Q: A phenylalanine on a strand, beside a largely hydrophobic helix, marks this site on the B12-binding domain of the uncharacterized 20.5 kDa protein from the bchF-crtJ intergenic region of Rhodobacter capsulatus. What suits it in a 70-residue minibinder?

Target: GATVLLIVPPGEQHTLGALIVAMELRRRGVSVRIVFAPGLSDLSRLMATTRFDAALITVGSMDRVEICAKLVKTLSSLTKGRMRVAIGGAIVSQRAEALARTGADLVTNDLSLVISEFSLV

Starting binder: GLSKEAKEKIEELRSIWKSYHPNVLDIIDNLASEIIEEYAKDEEERQEIIDELLKVFEEEGLLDKIPFYN

Co-folded model of the target and the binder:
């Protein structure tokens, strides 16, 4: 099955939520690697050593739109725009329009939609 | 593999979950974060810790008792 990089942005205190997302993806047949608060060097190393079919950024904080934009840009640069990127989490319910402007391929809290739109299973 | 200290902390987490204390979700969140951040010597061990925690959560049926992350 597909392999997804699950990213918890810098400054998040939301460990259990990310673990739950990872469990749900795994139960649906998706392999998941979780990274907490990655910097550019962390992301560069991950992209060089592991092939990911997609990334999912999970955000609980309302004020993380700018960080999401930076992560999307960084991932696009490192992968030459080849990797699909989704954004999910509590932020989506109130900031979906702003998150759509980050360049992410999908902004949703629906894991089934992420799986189907990115062809992960 | 996992260090002895990491294994012991993960078993502590399982025991707390089984107890069903009133604040168990907050306690588990904090303890999981501590284990992941402080008991890994490098990124490889961190992923092993994460994998073991997910195994414990699956074995104990945590998804059946936790509201899904939205």
């Amino acid at each position: 099955g597909a392999t997804v990089l699950l990213i918890v942005p810098p400054g998040e205190q939301h460990t259990l939520g990310a673990l739950i997302v990872a469990m749900e993806l795994r139960r649906r047949g998706v392999s998941v690697r979780i990274v907490f608060a990655p910097g550019l060097s962390d992301l560069s190393r991950l992209m060089a050593t592991t092939r990911f079919d997609a990334a999912l950024i999970t955000v609980g904080s309302m004020d993380r739109v700018e960080i999401c934009a930076k992560l999307v840009k960084t991932l696009s640069s490192l992968t030459k725009g080849r990797m699909r990127v989704a954004i999910g989490g509590a932020i989506v319910s109130q900031r979906a329009e702003a998150l759509a402007r980050t360049g992410a391929d999908l902004v949703t809290n629906d894991l089934s939609l992420v799986i189907s739109e990115f062809s992960l299973v | 593999g996992l260090s002895k200290e990491a294994k012991e902390k993960i078993e502590e987490l399982r025991s707390i979950w089984k107890s069903y204390h009133p604040n168990v979700l907050d306690i588990i969140d904090n303890l999981a974060s501590e284990i992941i951040e402080e008991y890994a010597k490098d990124e490889e061990e961190r992923q092993e810790i994460i994998d073991e925690l997910l195994k414990v959560f699956e074995e104990e049926g945590l998804l059946d008792k936790i509201p899904f992350y939205n």

A: Each variant carries binder mutations and is compared with the reference, the best design so far. Structures and binding outcomes alike are computed, not measured.

Q: Up, down or flat: how does I36→T affect predicted binding?

A: Flat, so the reference stays. A hydrophobic side chain in binder helix 2 becomes smaller and more polar, but neither design can be placed reliably on the target.

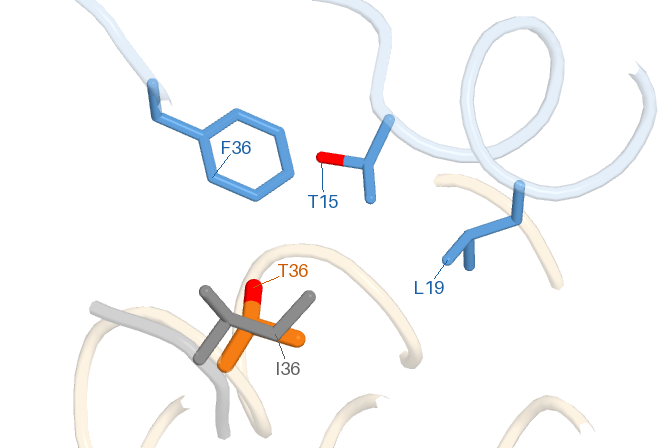
I36→T with target T15, L19 and F36, showing the old side chain in gray, the new in orange and target residues in blue. Each close-up shows one of several predicted models, with close polar atoms joined by dashes; a bond that most other predictions lack is treated as absent in the text.

Q: Does D29→K + Q47→N + Y69→G loosen the binder's hold?

A: Yes, the predicted hold weakens, and the variant is dropped. It reverses a charge in helix 2, shortens an amide in helix 3 and removes a ring from a loop. The poses are too uncertain to suggest a cause.

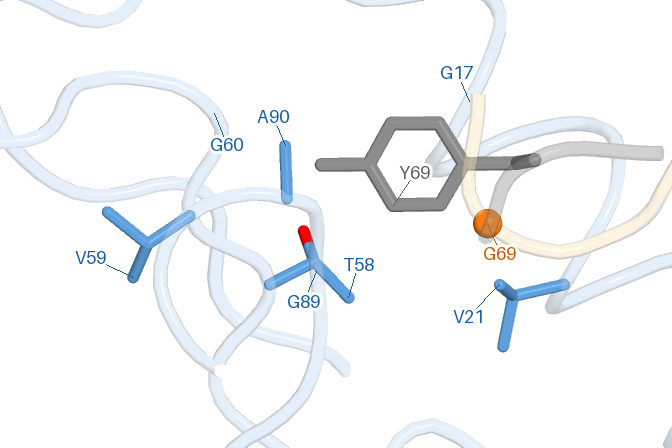
Y69→G with target G17, V21, T58 and G89.

Q: Would you expect L63→D + Y69→D + N70→Q to destabilise the complex?

A: No, predicted stability is about the same, and the reference stands. These loop mutations add negative charge, but the binder's placement remains unresolved.

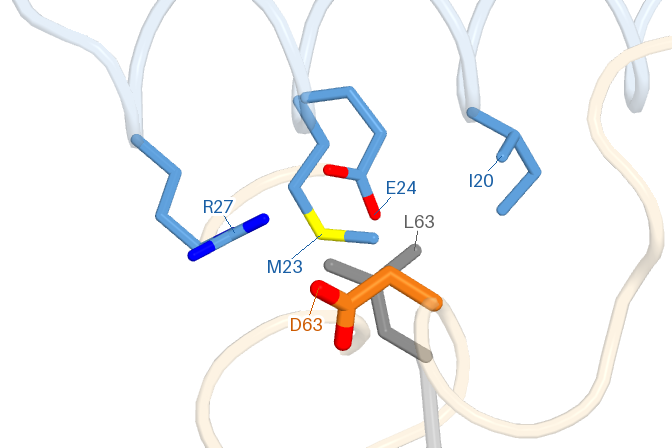
L63→D with target I20, M23, E24 and R27.

Q: Is D29→N + F57→I enhancing, neutral or detrimental?

A: Slightly enhancing for predicted affinity, and it becomes the reference. A credible pose now emerges. Binder N29, in helix 2, hydrogen-bonds to the backbone of target Q13, T15 and L16, while binder I57, in helix 3, rests against target L19. Unlike aspartate, asparagine can both donate and accept hydrogen bonds, which may suit exposed backbone, though either mutation could be responsible.

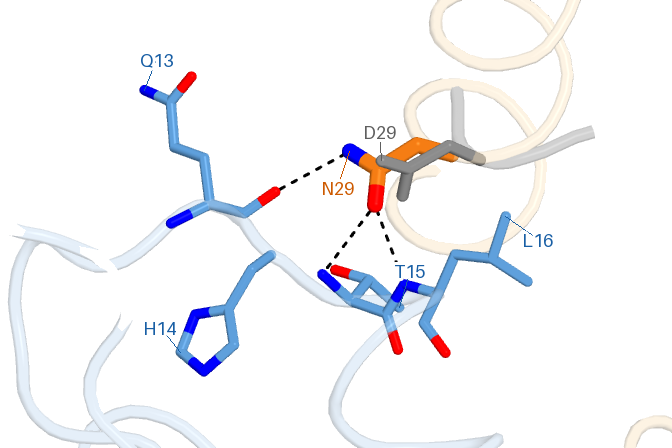
D29→N with target Q13, H14, T15 and L16.

Q: Say the binder carries S33→T + L63→D + F68→Y. Gain, loss or no real change?

A: A predicted gain, and all three carry forward. In the binder loop, L63 lay against target I20, M23 and R27. D63 still meets I20 and M23 and forms a salt bridge with R27, which may outweigh repulsion from nearby target E24.

Binder T33 keeps serine's hydrogen bond to target T15 but loses the packing there. Binder Y68 only grazes target V21, whereas phenylalanine leaned on target I20, and binder I50 loses target F36. The salt bridge is a plausible benefit, but it is not isolated.

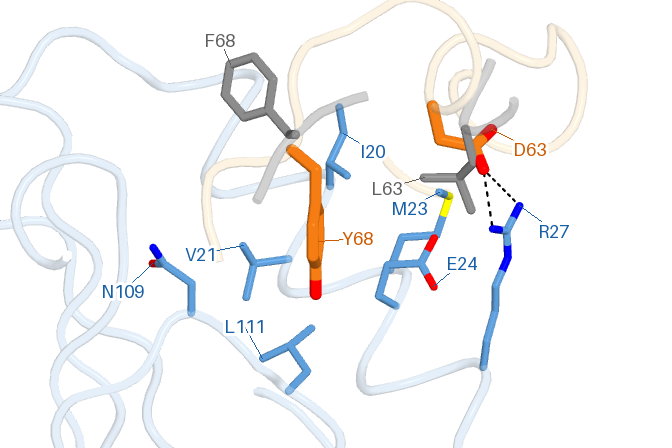
L63→D + F68→Y with target I20, V21, M23, E24 and R27.

Q: Characterise the binding outcome of I28→V + E37→Y + Y69→D.

A: Predicted binding improves, making this the reference. In binder helix 2, E37 had no consistent partner, but Y37 lies against target F36, the strand phenylalanine, and A37. A ring probably covers that nonpolar patch better than a carboxylate, though the credit may be shared.

Binder V28 retains target L16, and D69, like the tyrosine before it, only brushes the target around G89 and N109. Elsewhere, binder I50 regains target F36, Y68 meets target E24, and L54 loses target A22 and M23.

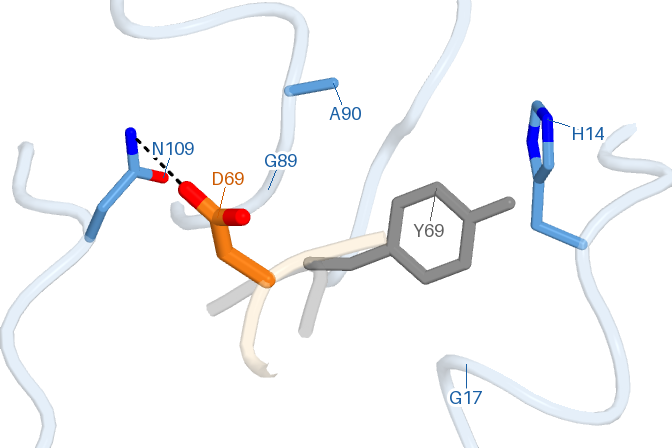
Y69→D with target G89, A90 and N109.

Q: Up, down or flat for T33→S + Y68→F?

A: Flat in the prediction, so the reference keeps T33 and Y68. Serine preserves the hydrogen bond to target T15 and adds packing. Phenylalanine adds target I20 and V21 to tyrosine's contacts with E24 and L111, to no evident advantage. Since undoing these mutations costs little, L63→D may have driven the earlier gain.

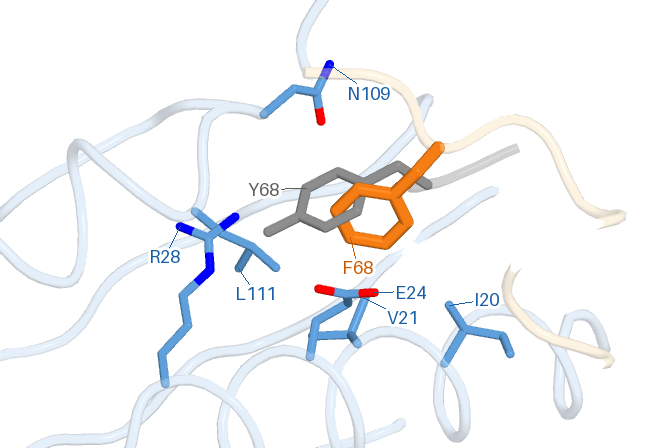
Y68→F with target I20, V21, E24 and L111.

Q: Does A32→V + Y37→M + D63→Y reduce the hold?

A: Yes, the modelled hold is reduced, and the reference is unchanged. Binder Y63 replaces the salt bridge to target R27 with a hydrogen bond and packing, and loses target I20 and M23. Binder M37 scarcely reaches target F36, which tyrosine covered. Binder V32 sits more closely against target T15 and L16 than alanine did. Losing the charge pair, the ring or both may explain the decline.

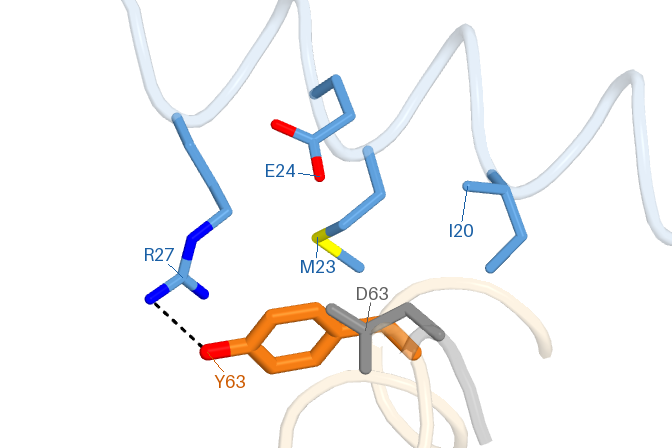
D63→Y with target I20, M23, E24 and R27.

Q: Would you expect D51→E + L54→M + I66→V to destabilise the complex?

A: No, the complex is predicted to be stabilised, and this is the new reference. In binder helix 3, L54 met only target L19, while M54 spans target L19 and M23, and E51 maintains the salt bridge to target R26. Loop residue V66 preserves contact with target L16 and I20. Binder Q47 gains a hydrogen bond to target R33, although binder L53, D63 and Y68 lose some packing. Broader coverage of the target helix may help, but the mutations are not separated.

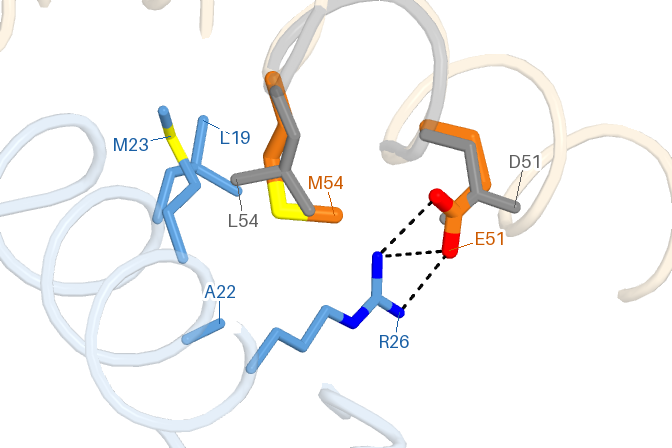
L54→M + D51→E with target L19, A22, M23 and R26.

Q: How would you classify S19→K: enhancing, neutral or detrimental?

A: Enhancing for computed affinity, and it is kept. This mutation stands alone, yet neither side chain at this position in binder helix 1 steadily touches the target, so contacts do not explain it. An effect on the binder's helix or overall charge is possible.

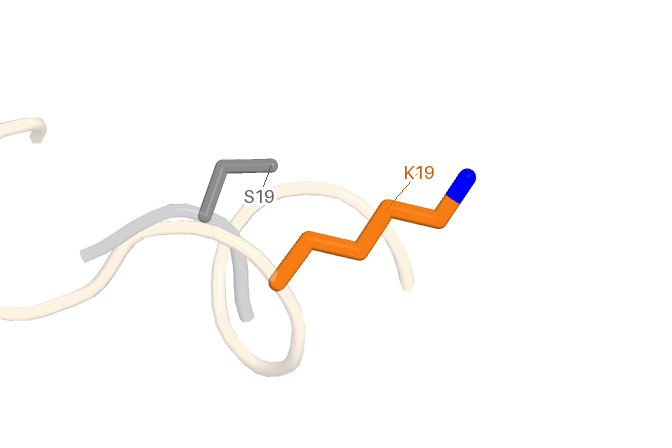
S19→K, with no target residue near enough to draw.

Q: Suppose I16→T + L25→V + N70→Q goes in. Gain, loss or no real change?

A: No real change is predicted, so none is adopted. At the binder's end, N70 had a backbone-to-backbone hydrogen bond with target N109. Q70 lies along target N109, D110 and L111 and bonds to their backbone. Binder position 16 stays off the interface, and V25 skims target L16 as leucine did. Extra contacts may be worth little at a potentially mobile terminus.

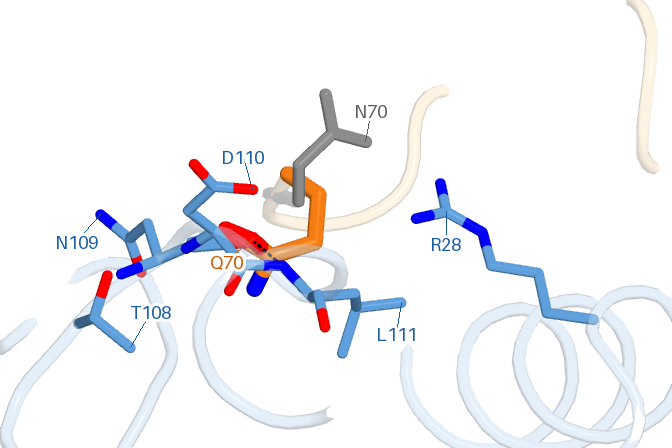
N70→Q with target N109, D110 and L111.

Q: What is the binding outcome of I50→V + N70→Q?

A: Predicted binding is essentially unchanged, and the reference remains. In binder helix 3, valine meets target I34 and F36 just as isoleucine did. Binder Q70 now hydrogen-bonds to target T58 and the backbone of target G89. Its changing partners fit the idea of a loosely held tail.

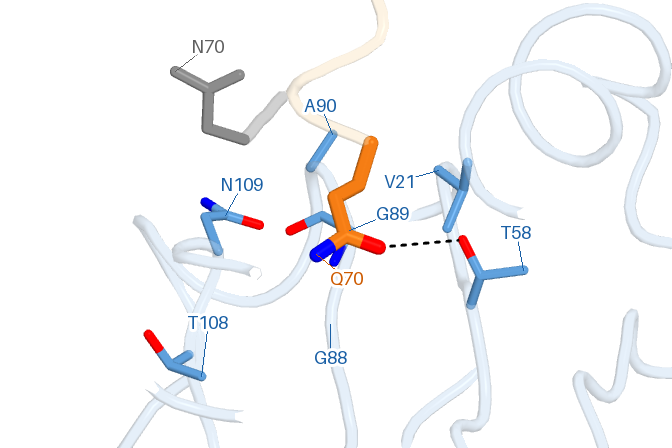
N70→Q, with the old binder overlaid on the new pose, and target T58, G88, G89 and N109.

Q: Does binding go up, down or stay flat with I16→T + H21→P + L62→I?

A: Up, by prediction, and the variant becomes the reference. In the binder loop, L62 only brushed target L16 and I20, whereas I62 settles against I20. Binder positions 16 and 21 lack lasting target contacts before and after. Meanwhile, binder Q47 loses its bond to target R33, I57 loses target L19, and D63 loses target I20. Isoleucine's branching may fit better, or proline may stiffen its own loop; neither effect is isolated.

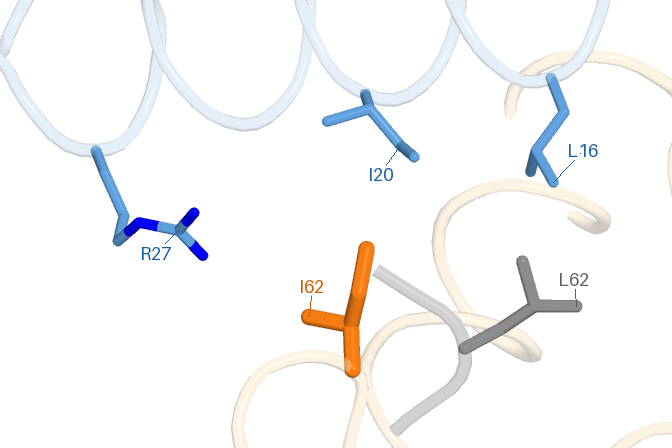
L62→I with target L16, I20 and R27.

Q: Does M54→I weaken the hold?

A: No, the expected hold is about the same, and binder M54 stays. Isoleucine also spans target L19 and M23, suggesting that coverage matters more than sulfur or length. New polar contacts from binder E43 and Q47 to target R33 bring no clear net benefit.

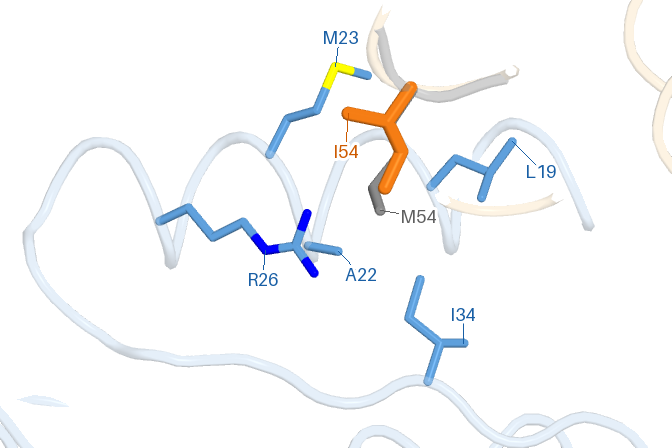
M54→I with target L19, A22 and M23.

Q: Which design comes out best overall?

A: The reference established by I16→T + H21→P + L62→I. It is predicted to bind far better than the start, with a confidently modelled interface.

Final binder: GLSKEAKEKIEELRSTWKKYPPNVLDIVNNLATEIIYEYAKDEEERQEIIEELMKVIEEEGIDDKVPYDN

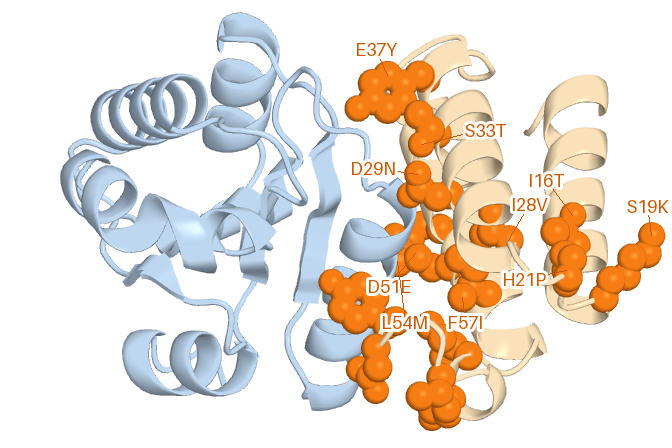
The final complex, with the target pale blue, the binder pale orange and side chains that differ from the start as orange spheres.

Q: What does this target want from a binder?

A: The predictions favor a nonpolar face with well-placed polar partners. On binder helix 2, that means an amide at 29 for the backbone of target Q13, T15 and L16, a small hydroxyl side chain at 33 for target T15, and aliphatic residues at 25 and 28 for target L16.

Target F36 is covered by an aromatic residue at binder 37 and aliphatic ones at 36 and 50. Target L19, I20 and M23 suit methionine or isoleucine at binder 54 and isoleucine at 57 and 62. An acid at binder 51 pairs with target R26. Aspartate also appears favored at 63, though its bridge to target R27 is not among the final model's contacts.

The predictions discourage D29→K + Q47→N + Y69→G and A32→V + Y37→M + D63→Y as combinations, without singling out a culprit. They also give little reason to chase extra contacts at the binder's terminal residue.